# A nanobody against a DUF1885 family protein

The target was a DUF1885 family protein from Metabacillus arenae, or possibly one domain of it. Its site combined helical surface with neighbouring loops, offering acidic, aromatic and aliphatic side chains as well as exposed backbone.

Target sequence: MASYAFIKLGEADTGFSREDLLHYIQYYKEITSKTGQQLDWGYENAAFPYDVDDVDDHLVLASKERGYYKIFLSVQQKDENEQKHTYIQVFLPEKATHGDKGKANEFCKFIAKKVKGELHLFSGKVMSFNKK

Starting nanobody: QVQLVESGGGLVQAGGSLTLSCVASGRTASLEGRGWFRQAPGKEREFVAAINLLTRTINYADSVKGRFTISRDDAKNTVYLQMNSLKPEETAVYYCAAAYPSRPATTPSDARYWGQGTQVTVSS

Structure prediction before any mutation:
Amino acid sequence: MASYAFIKLGEADTGFSREDLLHYIQYYKEITSKTGQQLDWGYENAAFPYDVDDVDDHLVLASKERGYYKIFLSVQQKDENEQKHTYIQVFLPEKATHGDKGKANEFCKFIAKKVKGELHLFSGKVMSFNKK
Amino acid sequence: QVQLVESGGGLVQAGGSLTLSCVASGRTASLEGRGWFRQAPGKEREFVAAINLLTRTINYADSVKGRFTISRDDAKNTVYLQMNSLKPEETAVYYCAAAYPSRPATTPSDARYWGQGTQVTVSS
Repeated sequence: MASYAFIKLGEADTGFSREDLLHYIQYYKEITSKTGQQLDWGYENAAFPYDVDDVDDHLVLASKERGYYKIFLSVQQKDENEQKHTYIQVFLPEKATHGDKGKANEFCKFIAKKVKGELHLFSGKVMSFNKK
Repeated sequence: QVQLVESGGGLVQAGGSLTLSCVASGRTASLEGRGWFRQAPGKEREFVAAINLLTRTINYADSVKGRFTISRDDAKNTVYLQMNSLKPEETAVYYCAAAYPSRPATTPSDARYWGQGTQVTVSS
């Protein structure tokens, strides 16, 4: 079943772009792959089982590993109450697996903490990291 | 929203050293690109050094390699520029810049925010 999570950024983050999001995802891939190598036993592939593709208006995380399919990420802006808000949307397609949902939750929490955003999880739970 | 404040500038003799500081405040979490630029009178602002706080990538202008060192203190949200073996032609106003992480912060157009600048004067 298709589902969304999103991260609401601060009011001044209107310059945050898809290319910026790509940098956070690539950094996450780098650190989790290094941790997996240190722990051995194939963990580095299971830690981040996706190839990252930057397409025109979103990012595609696609996997050839068993138990994983795809995650989509995008950066969107919405006008709400005469203010512009930037959102990072994390989309699980209908064919997404339990593995994809687990990894998407990890990405959401990592990114939201790094950008000090407000995370709205797939469950509807809200986690705020925007305190300074 | 975001404020960058440079300090540590001053007068120094050629061959001397200075350490510049740039303290960032406000909503800075996504501004992982940090850089130092300088502008001499009548010249365009030029790149000196940059660090990407997310990836830890560092870049220097060719003219300062081996003499200048950029570093960070994340607890203080501060970036430093250690300048050694200073030359008179390095007299300029030095500016701190902050950028989103997709920008290397190596050209002025990469910067989202600028500091007010700090004067460095290197005497003969």

Residues are numbered sequentially along each chain, not by an antibody scheme. All structures and outcomes here were computed, and none was tested by experiment. Every substitution was made in the nanobody, and each variant was built on the running best and compared with it.

## The binding loops at the helices and their edges

Changing alanine 29 to lysine in CDR1 put the variant behind in the prediction. Ala29 had rested against the target's Val115 and Lys116, whereas the variant could not be placed reliably. A long, positive side chain may be unwelcome beside Lys116.

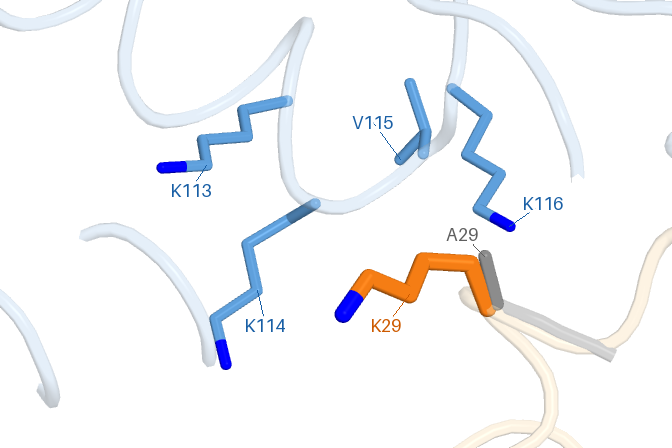
Alanine 29 to lysine near the target's Val115 and Lys116, with the old side chain gray, the new one orange and target residues blue. The close-ups each come from a single predicted structure, whose polar contacts are dashed; the text follows the consensus of the predictions, so the two can differ.

Tyrosine 100 to leucine with proline 101 to valine, both in CDR3, scored above the starting design and became the running best. Leu100 still lay against the target's Gly15 and Phe16 but lost Asp20. Val101 kept proline's contacts with the target's Asp20 and His23, reached Tyr24, and formed a backbone hydrogen bond to Asp20. The nanobody's Arg112 also gained a hydrogen bond to the backbone of the target's Thr14.

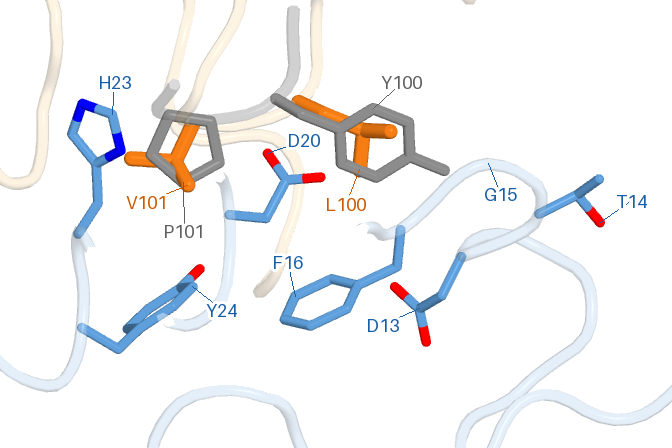
Tyrosine 100 to leucine and proline 101 to valine, with the target's Gly15, Phe16, Asp20, His23 and Tyr24.

Arginine 56 to glycine in CDR2 scored far below the running best and left the binding mode uncertain. Arg56 had only grazed the target's Tyr27, so its contacts do not explain the loss.

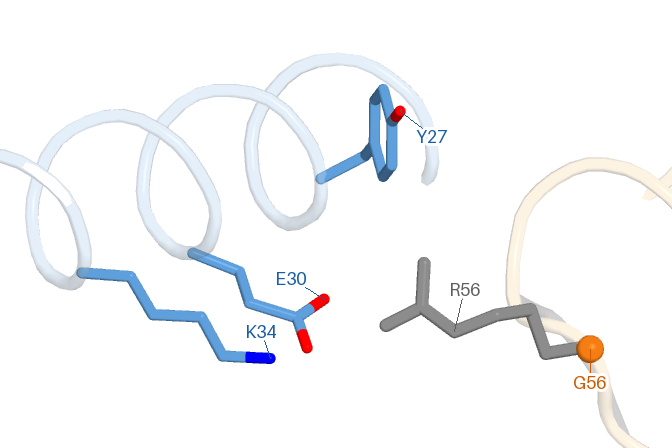
Arginine 56 to glycine, overlaid on the earlier pose, near the target's Tyr27.

Alanine 29 to tyrosine together with valine 101 to tryptophan came out far behind. No dependable complex emerged. Large rings had replaced compact side chains against the target's Val115 and Lys116 and against its Asp20, His23 and Tyr24, so crowding at either place was plausible.

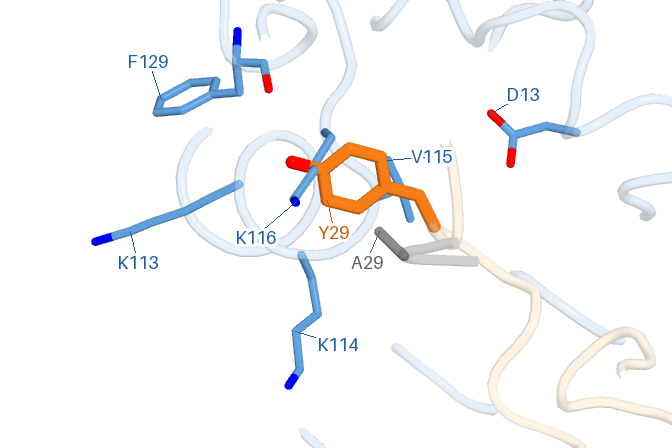
Alanine 29 to tyrosine, overlaid on the earlier pose, beside the target's Val115 and Lys116.

Leucine 54 to isoleucine in CDR2 was predicted to diminish binding greatly. Leu54 had nestled against the target's His23, Tyr24 and Tyr27, but the variant found no convincing fit. Because the two residues are isomers, this aromatic patch or the loop itself may be sensitive to where the side chain branches.

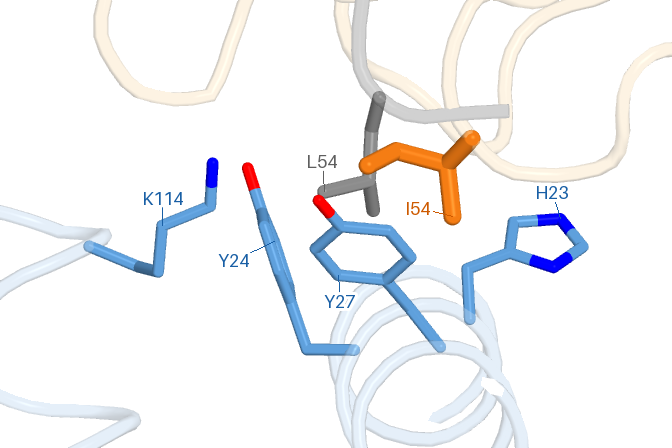
Leucine 54 to isoleucine among the target's His23, Tyr24 and Tyr27.

Returning leucine 100 to tyrosine came out ahead and gave a new running best. The ring regained the target's Asp20 while covering Gly15 and Phe16, and Tyr100 hydrogen-bonded to the Gly15 backbone. Ser30 and Val101 lost their hydrogen bonds to the target's Asp13 and Asp20, respectively. Only Val101 now differed from the start, which credited the earlier gain to valine.

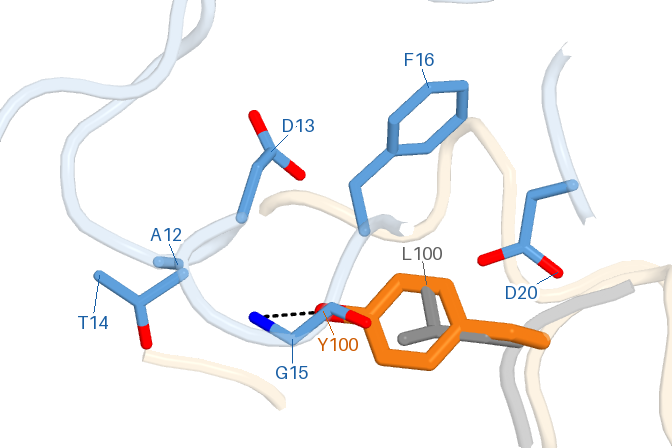
Leucine 100 to tyrosine beside the target's Gly15, Phe16 and Asp20.

## The target's loops and the helical face around Asp20

With arginine 27 changed to serine in CDR1, the variant scored below the running best. Arg27 had formed a salt bridge with the target's Asp13 and hydrogen bonds to the backbone of Val115 and Lys116. Serine made no lasting contact, presumably being too short to span these loops.

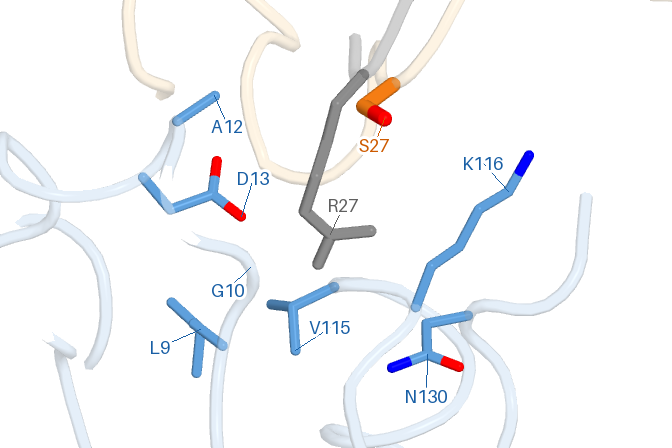
Arginine 27 to serine near the target's Asp13, Val115 and Lys116.

Serine 30 to threonine in CDR1 was predicted to boost binding and was carried forward. Ser30 had retained only its contact with the target's Phe16. Threonine kept this, restored the hydrogen bond to Asp13 and reached Val115, probably helped by its extra methyl group.

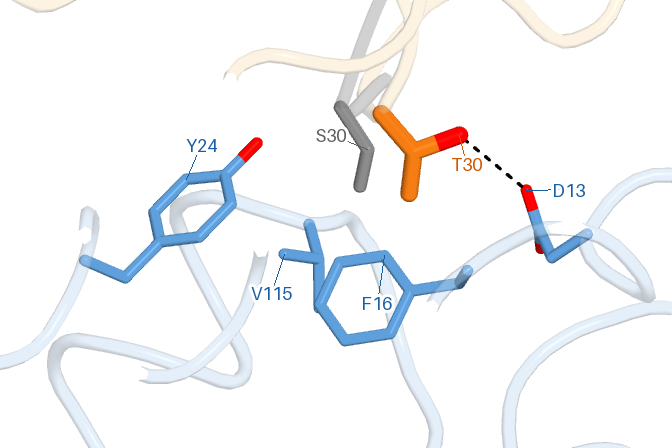
Serine 30 to threonine with the target's Asp13, Phe16 and Val115.

Serine 102 to threonine in CDR3 fell far behind in the prediction. Ser102 had sat against the target's Glu19 and Asp20, hydrogen-bonding to Asp20 through both backbone and side chain. The variant had no trustworthy pose, suggesting little room for an added methyl group.

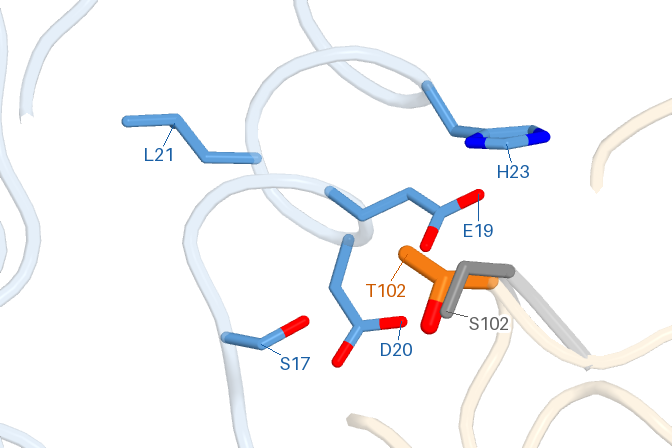
Serine 102 to threonine, overlaid on the earlier pose, beside the target's Glu19 and Asp20.

Arginine 27 to asparagine plus threonine 30 to asparagine scored below the running best. Asn30 preserved threonine's contacts, but Asn27 merely brushed the target's Asp13 and Lys116, without the salt bridge or backbone hydrogen bonds. The nanobody's Glu32 also lost its hydrogen bond to the target's Tyr24. Position 27 seemed the likelier cause, although it was not isolated.

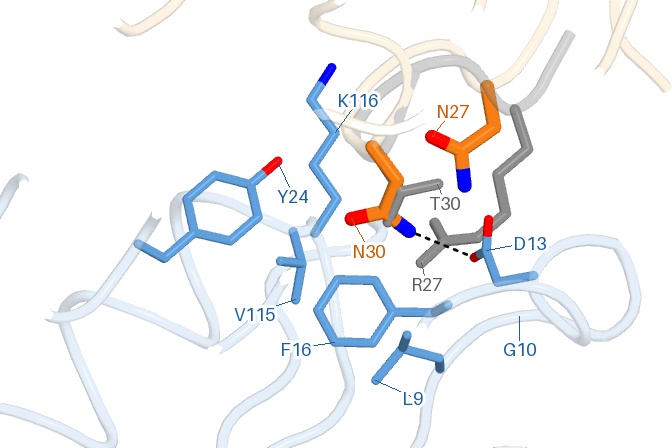
Arginine 27 to asparagine and threonine 30 to asparagine, with the target's Asp13, Phe16, Val115 and Lys116.

## CDR1 and the surroundings of the target's Tyr24

Threonine 30 to glycine combined with glutamate 32 to proline came out far behind. Thr30's contacts with the target's Asp13, Phe16 and Val115, and Glu32's with Tyr24, gave way to an unresolved binding mode. Glycine loosens a backbone and proline restricts it, so either could have reshaped CDR1.

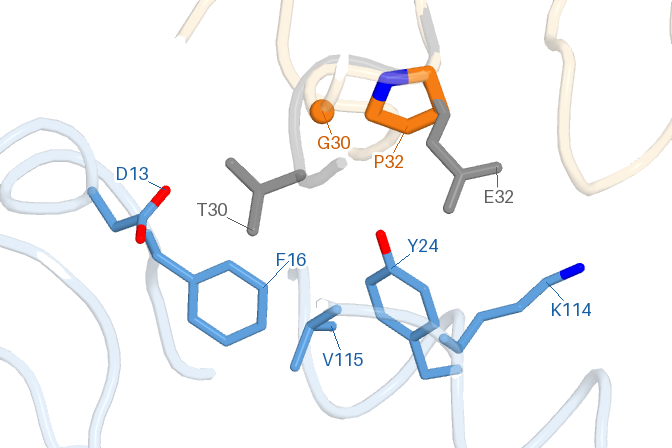
Threonine 30 to glycine and glutamate 32 to proline, overlaid on the earlier pose, near the target's Asp13, Phe16 and Tyr24.

Pairing glutamate 32 to alanine with valine 101 to proline was predicted to diminish binding sharply. Both original residues had touched the target's Tyr24, and the variant could not be positioned with confidence. Proline had been tolerated in the starting design, so the combination may have mattered.

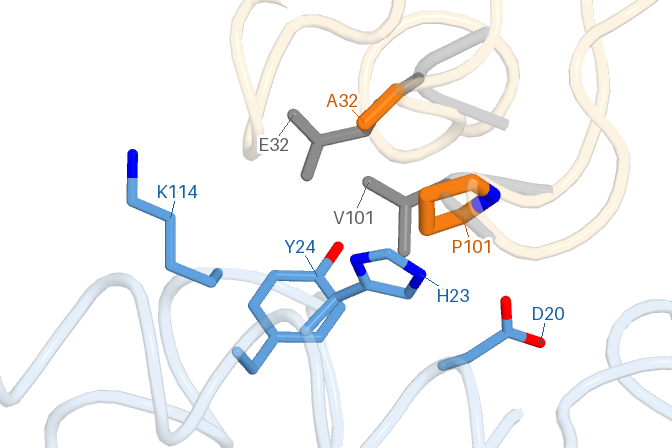
Glutamate 32 to alanine and valine 101 to proline, with the target's Asp20, His23 and Tyr24.

Threonine 30 to valine scored about level with the running best, which kept threonine. Valine gave up the hydrogen bond to the target's Asp13 but still touched Asp13, Phe16 and Val115. Meanwhile, the nanobody's Glu32 gained a salt bridge to the target's Lys114, and Ala29 a backbone hydrogen bond to Tyr24. Either shape mattered more than the hydroxyl, or these gains offset its loss.

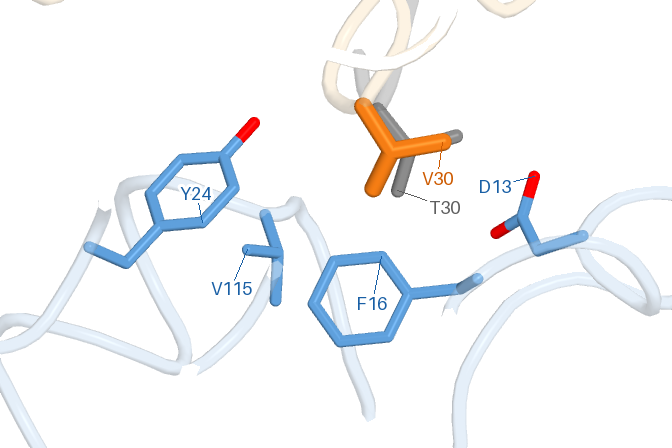
Threonine 30 to valine with the target's Asp13, Phe16 and Val115.

Glutamate 32 to alanine with alanine 105 to leucine in CDR3 came out ahead, and both substitutions were kept. Ala32 lost the hydrogen bond to the target's Tyr24 and hardly touched it, while position 105 made no persistent target contact before or after. The contacts do not explain the gain, though evidently Glu32 was dispensable in this setting.

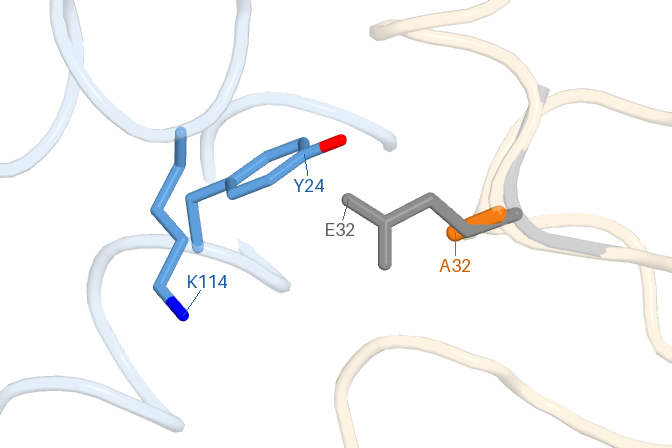
Glutamate 32 to alanine near the target's Tyr24 and Lys114.

## The target's acidic residues

Arginine 27 to glutamate scored far below the running best. A negative charge replaced the salt-bridge partner of the target's Asp13, and no reliable complex was found. Repulsion probably compounded the loss of arginine's hydrogen bonds to the Val115 and Lys116 backbone.

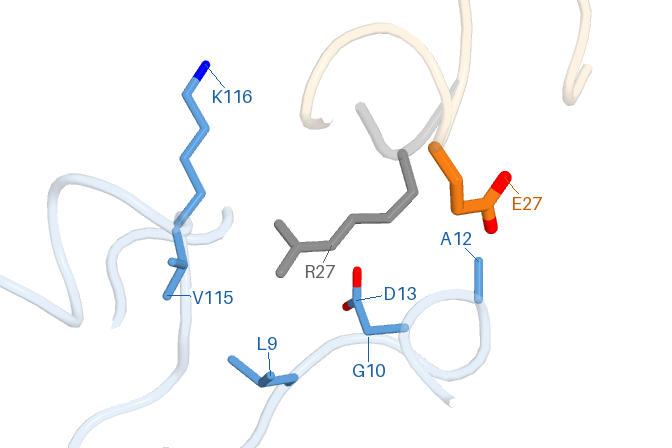
Arginine 27 to glutamate, overlaid on the earlier pose, near the target's Asp13, Val115 and Lys116.

Leucine 54 to tyrosine alongside serine 102 to aspartate came out far behind, with no credible pose. Leu54 had by then lain against the target's Tyr24, Tyr27 and Lys114, where a ring might not fit. Aspartate would have brought negative charge to serine's place beside the target's Glu19 and Asp20. Either could have been responsible.

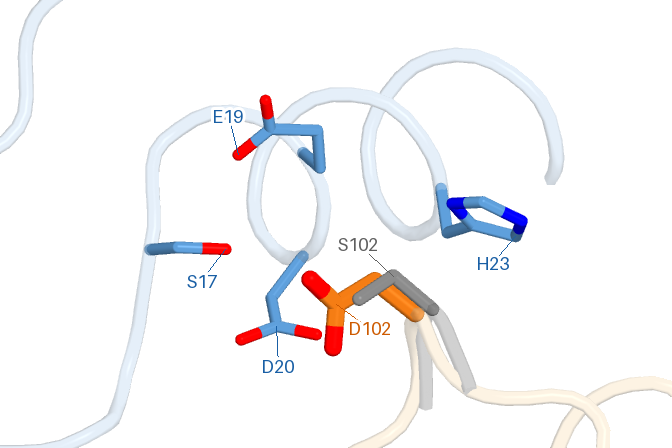
Serine 102 to aspartate, overlaid on the earlier pose, beside the target's Glu19 and Asp20.

Tyrosine 100 to glutamate with arginine 112 to serine in CDR3 was predicted to diminish binding greatly. Glu100 lost tyrosine's contacts with the target's Gly15 and Phe16 and lay close to the like-charged Asp20. Ser112 lost only a faint contact with the target's Thr14, making position 100 the likelier, though unproven, cause.

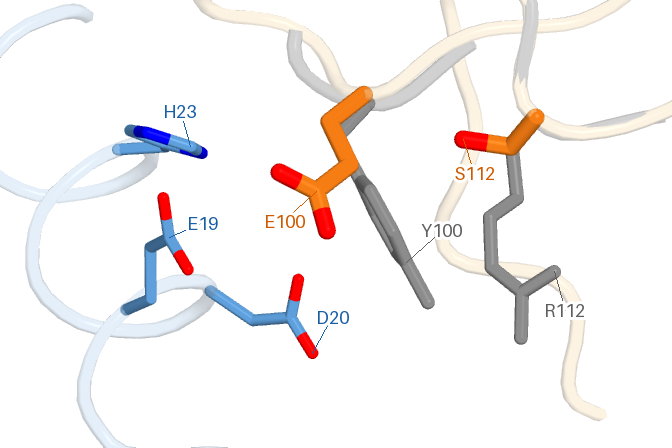
Tyrosine 100 to glutamate and arginine 112 to serine, with the earlier binder overlaid on the new pose, near the target's Glu19, Asp20 and His23.

## The whole interface

The best design overall carried serine 30 to threonine, glutamate 32 to alanine, proline 101 to valine and alanine 105 to leucine. It scored far above the start, with a confidently predicted interface.

Final nanobody: QVQLVESGGGLVQAGGSLTLSCVASGRTATLAGRGWFRQAPGKEREFVAAINLLTRTINYADSVKGRFTISRDDAKNTVYLQMNSLKPEETAVYYCAAAYVSRPLTTPSDARYWGQGTQVTVSS

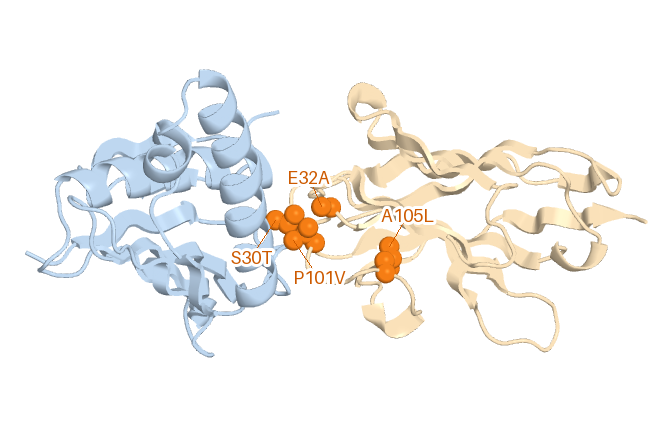
The final complex, with the target pale blue, the nanobody pale orange and side chains that differ from the start as orange spheres.

In CDR1, the predictions favored a long, positive Arg27 linking the target's Asp13 to the backbone of Val115 and Lys116, a small Ala29, and a compact, branched threonine or valine at position 30 against the target's Phe16 and Val115. In CDR2, they favored Leu54 on the target's Tyr24 and Tyr27, and retaining Arg56 despite its slight contact. In CDR3, they favored aromatic Tyr100 over the target's Gly15 and Phe16, Val101 against His23 and Tyr24, and a small, hydrogen-bonding Ser102 at Asp20.

They argued against shortening Arg27, adding bulk at positions 29 or 102, altering the branching of Leu54, and bringing negative charge near the target's Asp13, Glu19 or Asp20.